Nanobody design against a Pseudomonas DUF1652 domain-containing protein

The target was a DUF1652 domain-containing protein from Pseudomonas, with the sequence: MISHLELRHIIEAAFLPMKCICHISADNSMTVQLLDADTREELTVTGIDASTLCTAHAIANFVAELKEEARARHASASPMCRQA

The starting nanobody, numbered sequentially along its chain: QVQLVESGGGVVQTGDSLMLSCTVSGHWSSVNSLGWFRQTPRKQREFVAAIKRAEGIQIYGNSVKGRFTVSRDNAKNMVYLRMNSLKPEDTAVYFCAVTLEKGLLASSALRVDYWGQGTQVTVSS

Co-folded model of the target and the binder:
């Protein structure tokens, strides 16, 4: 069983070089804040059930989804080629 | 087909609270995420908040974190935006948004599959 401290470190490390601040409450509710160094945009994700992040596969899927979300936001921020 | 109808907009004072609602007609079970964007006349649509329909995981833009809360009611097919500590900068047309594609939250306007018509929120100083 992974401790909250260990899970936090795994999650934060998995996002590198993107800065990630992970907090896990006693009730297993997790909040992740992602900061894009290039755009200085911050994305806050809450309500995550940390108990579902109990395998390497589950953690990898979670990280991959948030990275894709960050990439999609970066693409959306590009000027001139976006429709309204 | 999915249709979105927003309600709850209006004129309020700085520091007030307001709750927006969006009714989703159509295939609720096919929805991956629901969210809110806002727009002022001189800017592209800004992401506000989104929630995954099934998991309830929420995502917030930097400008609203700690002040706004997104939620949904699976029994009523509704998504809500509770806005607290409103500021004049929050003045905008707020759009309900739905994304069907799994694995993504509706934080990018390019990934949104359905939009509502928008509801005006005006915050007076």
């Amino acid at each position: 069983m992974i401790s909250h401290l260990e899970l936090r470190h795994i999650i934060e490390a998995a996002f590198l070089p993107m800065k990630c601040i992970c907090h896990i409450s006693a009730d297993n509710s997790m909040t992740v804040q992602l900061l894009d160094a290039d755009t200085r945009e911050e994305l806050t994700v809450t309500g995550i059930d940390a108990s579902t992040l109990c395998t390497a596969h589950a953690i990898a899927n979670f990280v991959a989804e948030l990275k894709e979300e960050a990439r999609a936001r970066h693409a959306s921020a590009s000027p001139m080629c976006r429709q309204a | 087909q999915v249709q979105l109808v927003e309600s709850g907009g209006g004129v309020v004072q700085t520091g007030d609270s307001l709750m927006l609602s969006c009714t989703v007609s159509g295939h609720w079970s096919s929805v991956n995420s629901l969210g809110w964007f806002r727009q002022t006349p001189r800017k592209q649509r800004e992401f506000v908040a989104a929630i995954k329909r099934a998991e309830g995981i929420q995502i917030y833009g930097n400008s609203v974190k700690g002040r706004f809360t997104v939620s949904r009611d699976n029994a009523k097919n509704m998504v809500y935006l509770r806005m607290n500590s409103l500021k004049p900068e929050d003045t905008a047309v707020y759009f309900c948004a739905v994304t069907l594609e799994k694995g993504l939250l509706a934080s990018s306007a390019l990934r949104v599959d359905y939009w509502g018509q928008g509801t005006q929120v005006t915050v007076s100083s």

All structures and effects on binding described here were computed, not measured, and rest on a model's assessment of each predicted interface.

1. The first candidate, I57F+I59L in CDR2, was predicted to weaken binding. Binder I57 had rested against I48 in a target loop, and phenylalanine kept that contact while also reaching target F62. Binder I59 had lain against target L43, V45 and E69, but leucine retained only L43, and the backbone hydrogen bond from binder Y60 to target T44 disappeared. Leucine branches farther from the backbone than isoleucine and may have fitted the target's strand less well, although either swap could have been responsible. The starting design remained the running best.

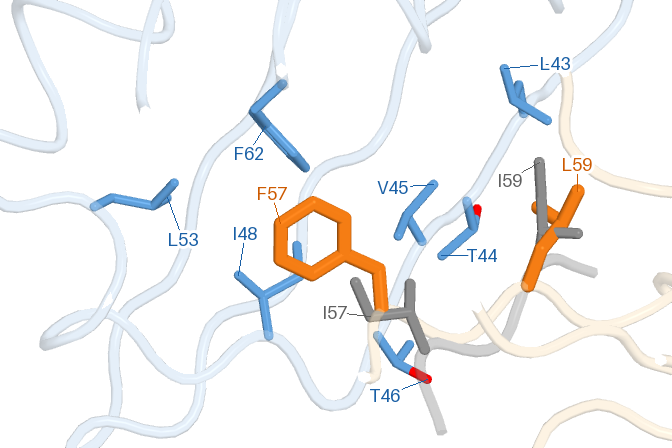
I57F+I59L near target L43, V45, I48 and F62, with old side chains in gray, new ones in orange and target residues in blue. Each close-up shows one of several predicted models, with close polar atoms joined by dashes; the text follows the consensus of the predictions, so the two can differ.

2. G103Q+S108V, in CDR3, left predicted binding about the same. Binder G103 had grazed target E65, while S108 had touched target A72 and hydrogen-bonded to its backbone. Neither replacement held a steady contact, and valine has no hydroxyl for such a bond. The nanobody shifted, losing the backbone hydrogen bonds from its L105 and S107 to target E69. In exchange, framework F47 met target L43 and R73, and framework N62 formed a backbone hydrogen bond with target E42. Gains and losses apparently balanced, and the swaps were not kept.

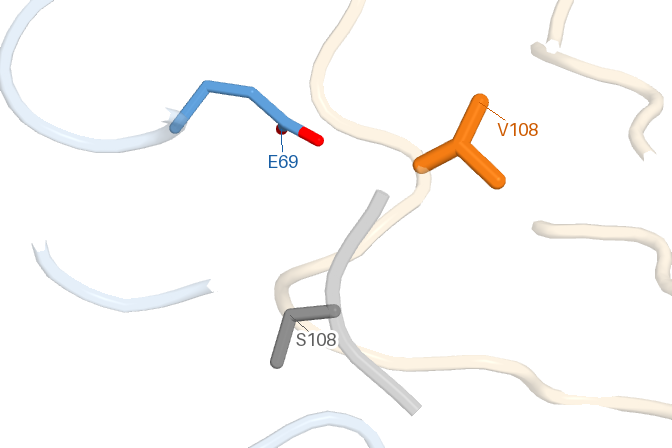
S108V near target E69, with the old binder laid onto the new pose.

3. For Q58A+L110E, no real change in binding was predicted. Binder position 58 was hydrogen-bonded to target T46 backbone to backbone, a link that alanine made just as glutamine had. At CDR3 position 110, glutamate only brushed target S76, like the leucine before it, and framework K65 gained a contact with target T44. Neither original side chain seemed essential, and the running best stood.

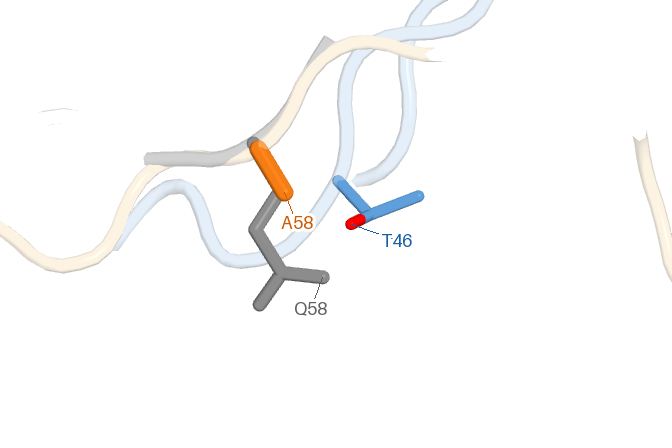
Q58A beside target T46.

4. I57T+G103L was predicted to weaken binding greatly and was set aside. The model could not place this candidate reliably, so there were no new contacts to compare. Threonine is branched like isoleucine but smaller and more polar, which might make it a poorer partner for hydrophobic target I48. The bulk added at binder position 103, near target E65, could also have contributed.

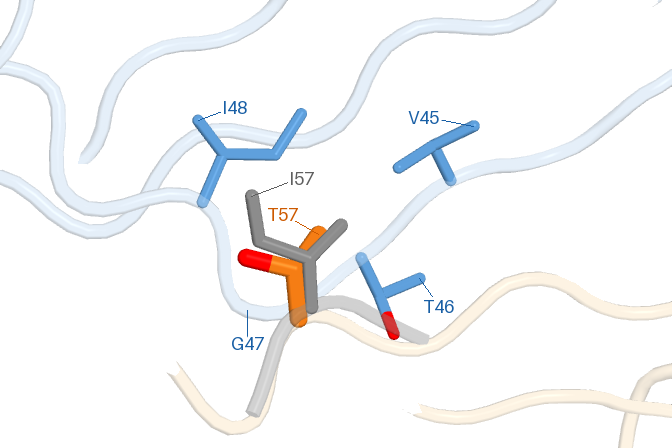
I57T beside target V45, T46, G47 and I48.

5. With Q58I+R111S, predicted binding was essentially unchanged, as was the running best. Isoleucine at binder position 58 preserved the backbone hydrogen bond to target T46, again suggesting tolerance of different side chains there. CDR3 residue R111 had only skimmed target E68 and A72, so serine gave up little by making no steady contact.

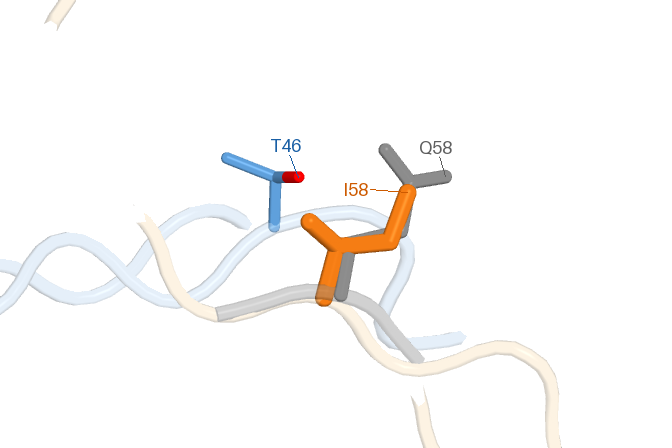
Q58I beside target T46.

6. The candidate I57L+I59L was predicted to weaken binding and was dropped. Its position on the target was uncertain, leaving the fate of the old contacts with target I48, L43, V45 and E69 unknown. Because leucine and isoleucine are equal in size and similarly hydrophobic, the result suggested that shape mattered at one or both of these CDR2 positions.

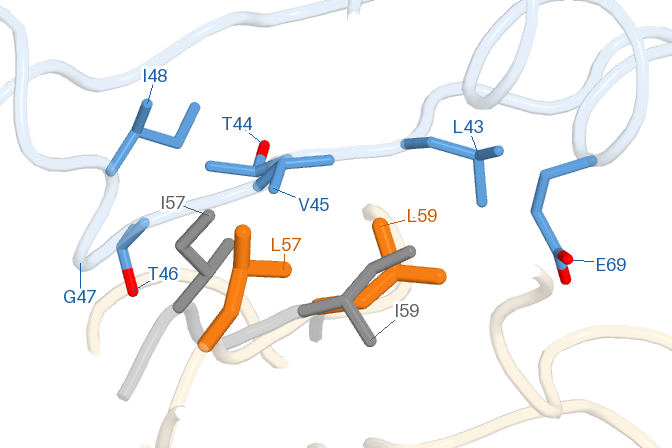
I57L+I59L near target L43, V45, I48 and E69.

7. A large weakening of binding was predicted for I57L+Q58T, and it was discarded. No dependable pose emerged to show what became of the contacts with target I48 and T46. Binder position 58 had already accepted alanine and isoleucine, making the loss of I57 the likelier cause, though threonine may have added to it.

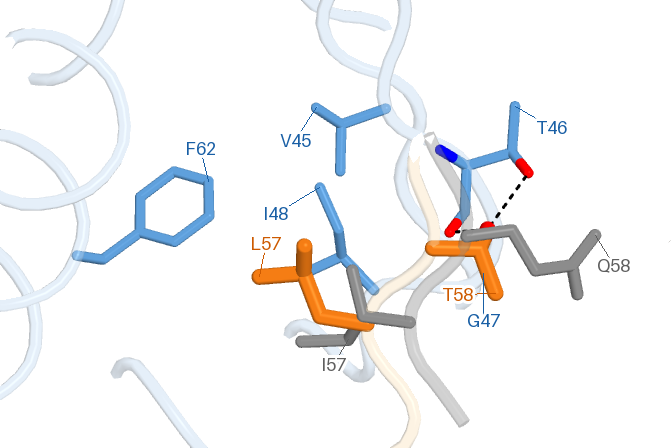
I57L+Q58T near target V45, T46, I48 and F62.

8. I57L+L104M was predicted to weaken binding, leaving the starting design as the running best. Binder I57 had lain against target I48, and CDR3 residue L104 against target E68, but the new complex was too uncertain to interpret. I57L had now fared poorly with three different partner swaps, which pointed to a preference for isoleucine without isolating it.

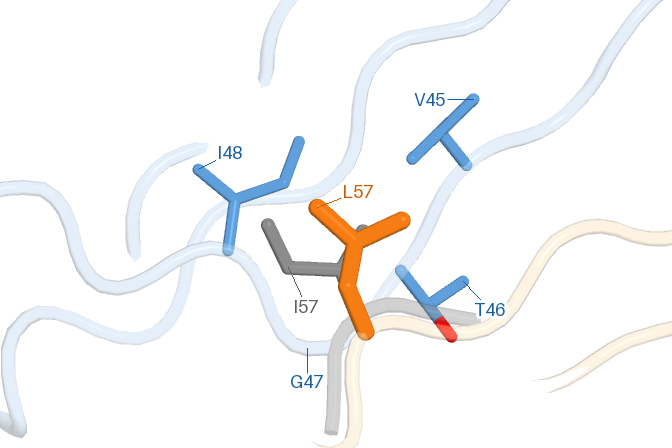
I57L beside target V45, T46, G47 and I48.

9. L105F+S108T was predicted to strengthen binding and became the running best. Phenylalanine kept the backbone hydrogen bond that binder L105 had made to target E69 and also pressed against that residue. Threonine gave up the hydrogen bond from binder S108 to target A72 but spread its contact across A72, R73 and S76. Binder L104 lost its close contact with target E68. The broad ring and the extra methyl group plausibly covered the target's helical face better, though their shares could not be separated.

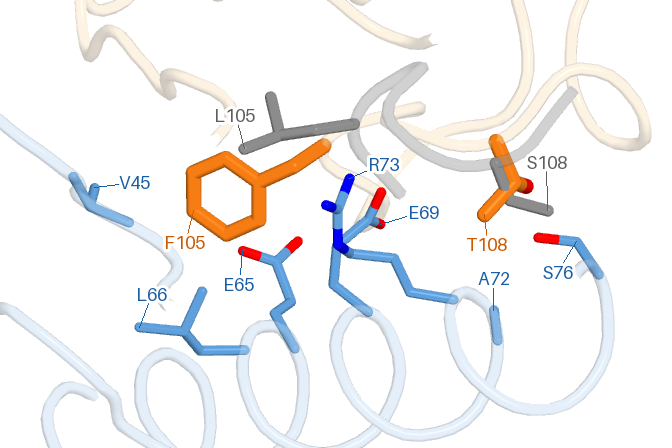
L105F+S108T near target V45, E65, L66, E69, A72, R73 and S76.

10. Q58M+A106G was predicted to strengthen binding further, and both swaps were carried forward. In the running best, binder Q58 had reached target T46 with its side chain as well as its backbone, and methionine kept only the backbone hydrogen bond. CDR3 residue A106 had made no steady contact, whereas glycine formed a backbone hydrogen bond to target E69. Glycine allows backbone angles that are unfavorable for other residues and may have let the loop turn toward the glutamate, but methionine's part was not tested separately.

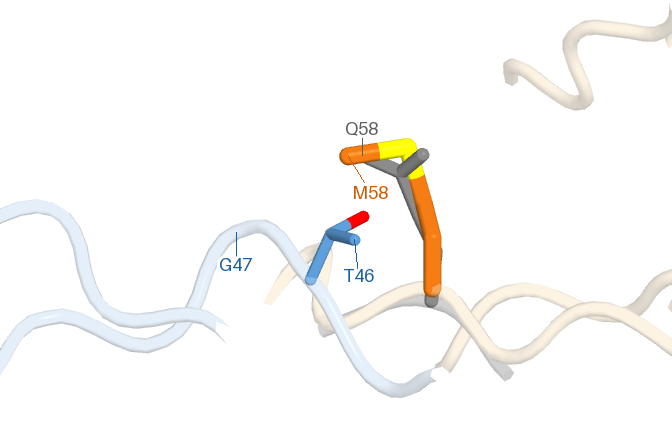
Q58M beside target T46 and G47.

11. Binding was predicted to strengthen with L104S+L110E, which became the new running best. Binder L104 had by now only grazed target E68 and E69, and serine merely brushed E69. Position 110 stayed at the margin, near target S76. The clearer changes lay elsewhere: binder R111 moved its salt bridge from target E68 to E69, and framework F47 settled against target R73. Replacing two little-used leucines with polar residues may have helped CDR3 reposition, although their own contacts did not explain the gain.

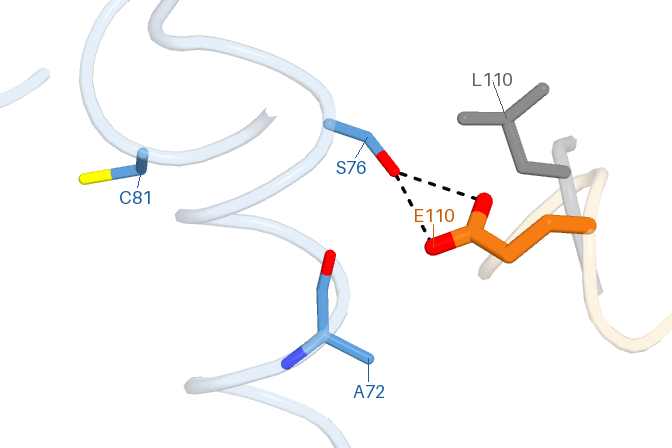
L110E near target A72, S76 and C81.

12. I57T+G106P was predicted to weaken binding sharply and was not adopted. Threonine only skimmed target V45 through I48, where binder I57 had sat firmly against I48. Proline has no backbone NH to donate, and the hydrogen bond from binder position 106 to target E69 vanished. Binder F105 also lost target V45, binder F47 lost target R73, and binder R111 formed a salt bridge with target E68. Both loops lost contacts, so either swap could have been costly.

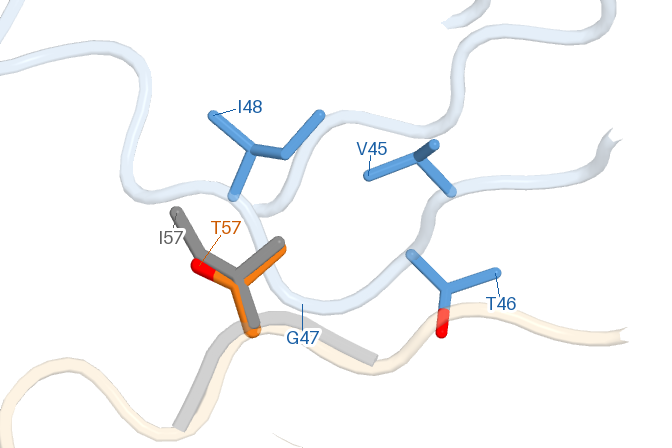
I57T beside target V45, T46, G47 and I48.

13. For S104Y+T108K, the prediction was weaker binding, and the running best was retained. Tyrosine at binder position 104 leaned on target E68. Lysine left the contact that binder T108 had made with target A72, formed a salt bridge and a hydrogen bond with E68, and lay against target E69 and R73. However, binder F47 and S107 lost their packing against R73, and binder R111 lost its salt bridge to E69. The larger side chains seemed to displace existing interactions worth more than the new ones.

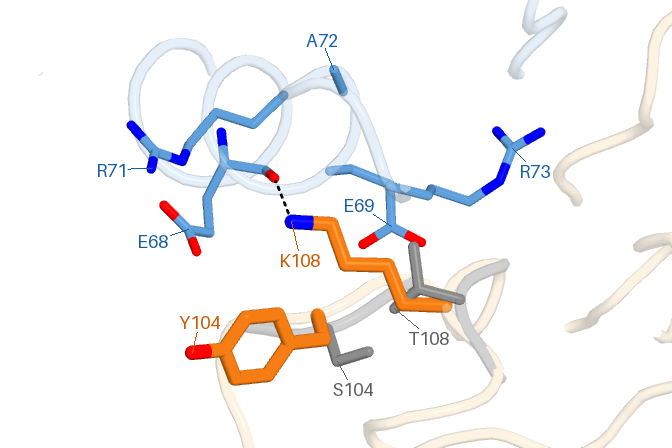
S104Y+T108K near target E68, E69, A72 and R73.

14. G103R+S104T made little difference to predicted binding and was not carried forward. Despite its positive charge, arginine at binder position 103 only brushed target E65. Threonine at 104 went beyond serine's light touch, forming a backbone hydrogen bond to E65 and a hydrogen bond to target E69. Meanwhile, the salt bridge from binder R111 switched from E69 to target E68, perhaps offsetting those gains.

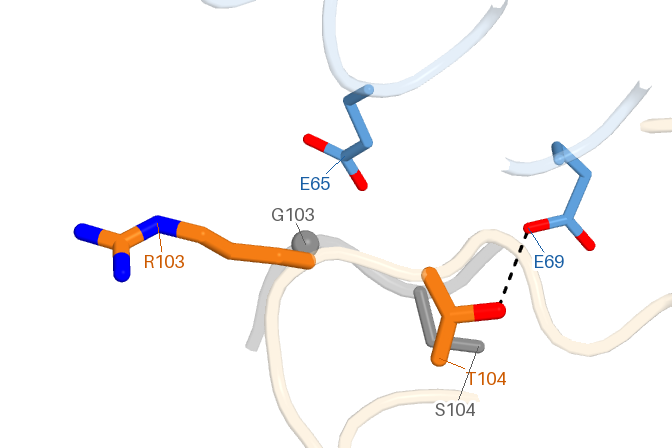
G103R+S104T near target E65 and E69.

15. G103L+F105V was predicted to weaken binding considerably, so the running best held. Binder F105 had spanned target V45, E65, L66 and E69. Valine kept the glutamate contacts, including the backbone hydrogen bond to E69, but no longer reached hydrophobic V45 and L66. Leucine at binder position 103 only grazed the nearby glutamates. Binder G106 and R111 lost their bonds to E69, and binder F47 moved from target R73 to L43. New bonds from binder S104 to E69 and R111 to target E68 did not compensate. Losing the ring was a plausible cause, but G103L had also appeared in candidate 4 and could have shared the blame.

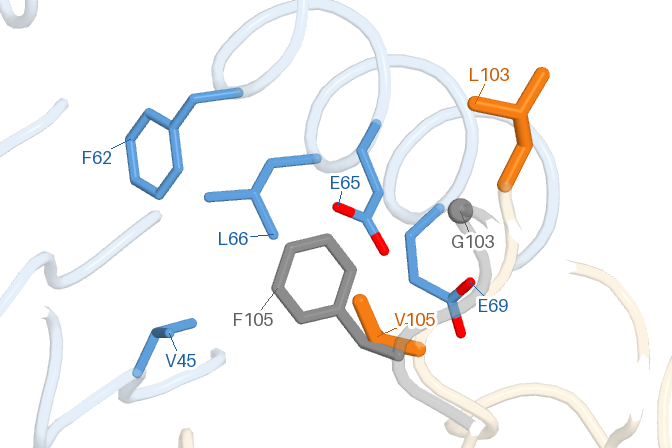
G103L+F105V near target V45, E65, L66 and E69.

16. F105Y+T108S left predicted binding roughly level and did not replace the running best. Tyrosine at binder position 105 no longer pressed on target E65, but it kept the contacts with V45, L66 and E69 and the backbone hydrogen bond to E69. Serine at 108 touched target A72 as threonine had. An aromatic ring at 105 and a small side chain at 108 thus appeared sufficient to preserve this arrangement.

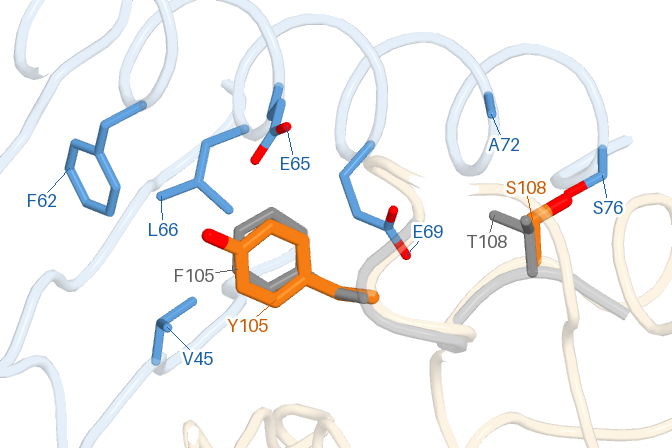
F105Y+T108S near target V45, E65, L66, E69 and A72.

The best design overall was candidate 11, which carried Q58M+L104S+L105F+A106G+S108T+L110E. It had a confidently modelled interface and was predicted to bind far more strongly than the starting nanobody.

Its sequence was: QVQLVESGGGVVQTGDSLMLSCTVSGHWSSVNSLGWFRQTPRKQREFVAAIKRAEGIMIYGNSVKGRFTVSRDNAKNMVYLRMNSLKPEDTAVYFCAVTLEKGSFGSTAERVDYWGQGTQVTVSS

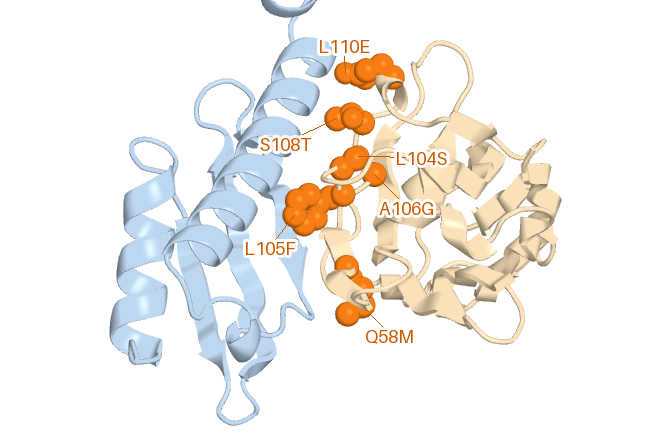
The final complex, with the target in pale blue, the binder in pale orange and side chains that differ from the start as orange spheres.

The predictions favored a binder that held both the target's strand from E42 to T46 and its neighboring helical face. Along the strand, binder M58, Y60 and N62 made backbone hydrogen bonds to target T46, T44 and E42, with considerable freedom of side chain at 58. Isoleucine was favored at binder position 57, against target I48, and at 59, against target L43 and V45. Lysines at binder positions 52 and 65 supplied salt bridges to target E65 and E42, respectively, though neither was varied.

On the helical face, target E69 was the hub, taking backbone hydrogen bonds from binder F105, G106 and S107 and a salt bridge from binder R111. The predictions favored an aromatic ring at 105 to reach target V45 and L66, glycine at 106, and threonine or serine at 108 against target A72, with binder F47 and S107 resting on target R73. Polar residues suited the peripheral binder positions 104 and 110. The swaps to avoid, each seen only in combination, were replacements of I57 or I59, leucine at 103, valine at 105, proline at 106, and bulky residues at 104 and 108 together. Added charges or hydrogen bonds brought no predicted benefit when they came at the expense of the network around target E69.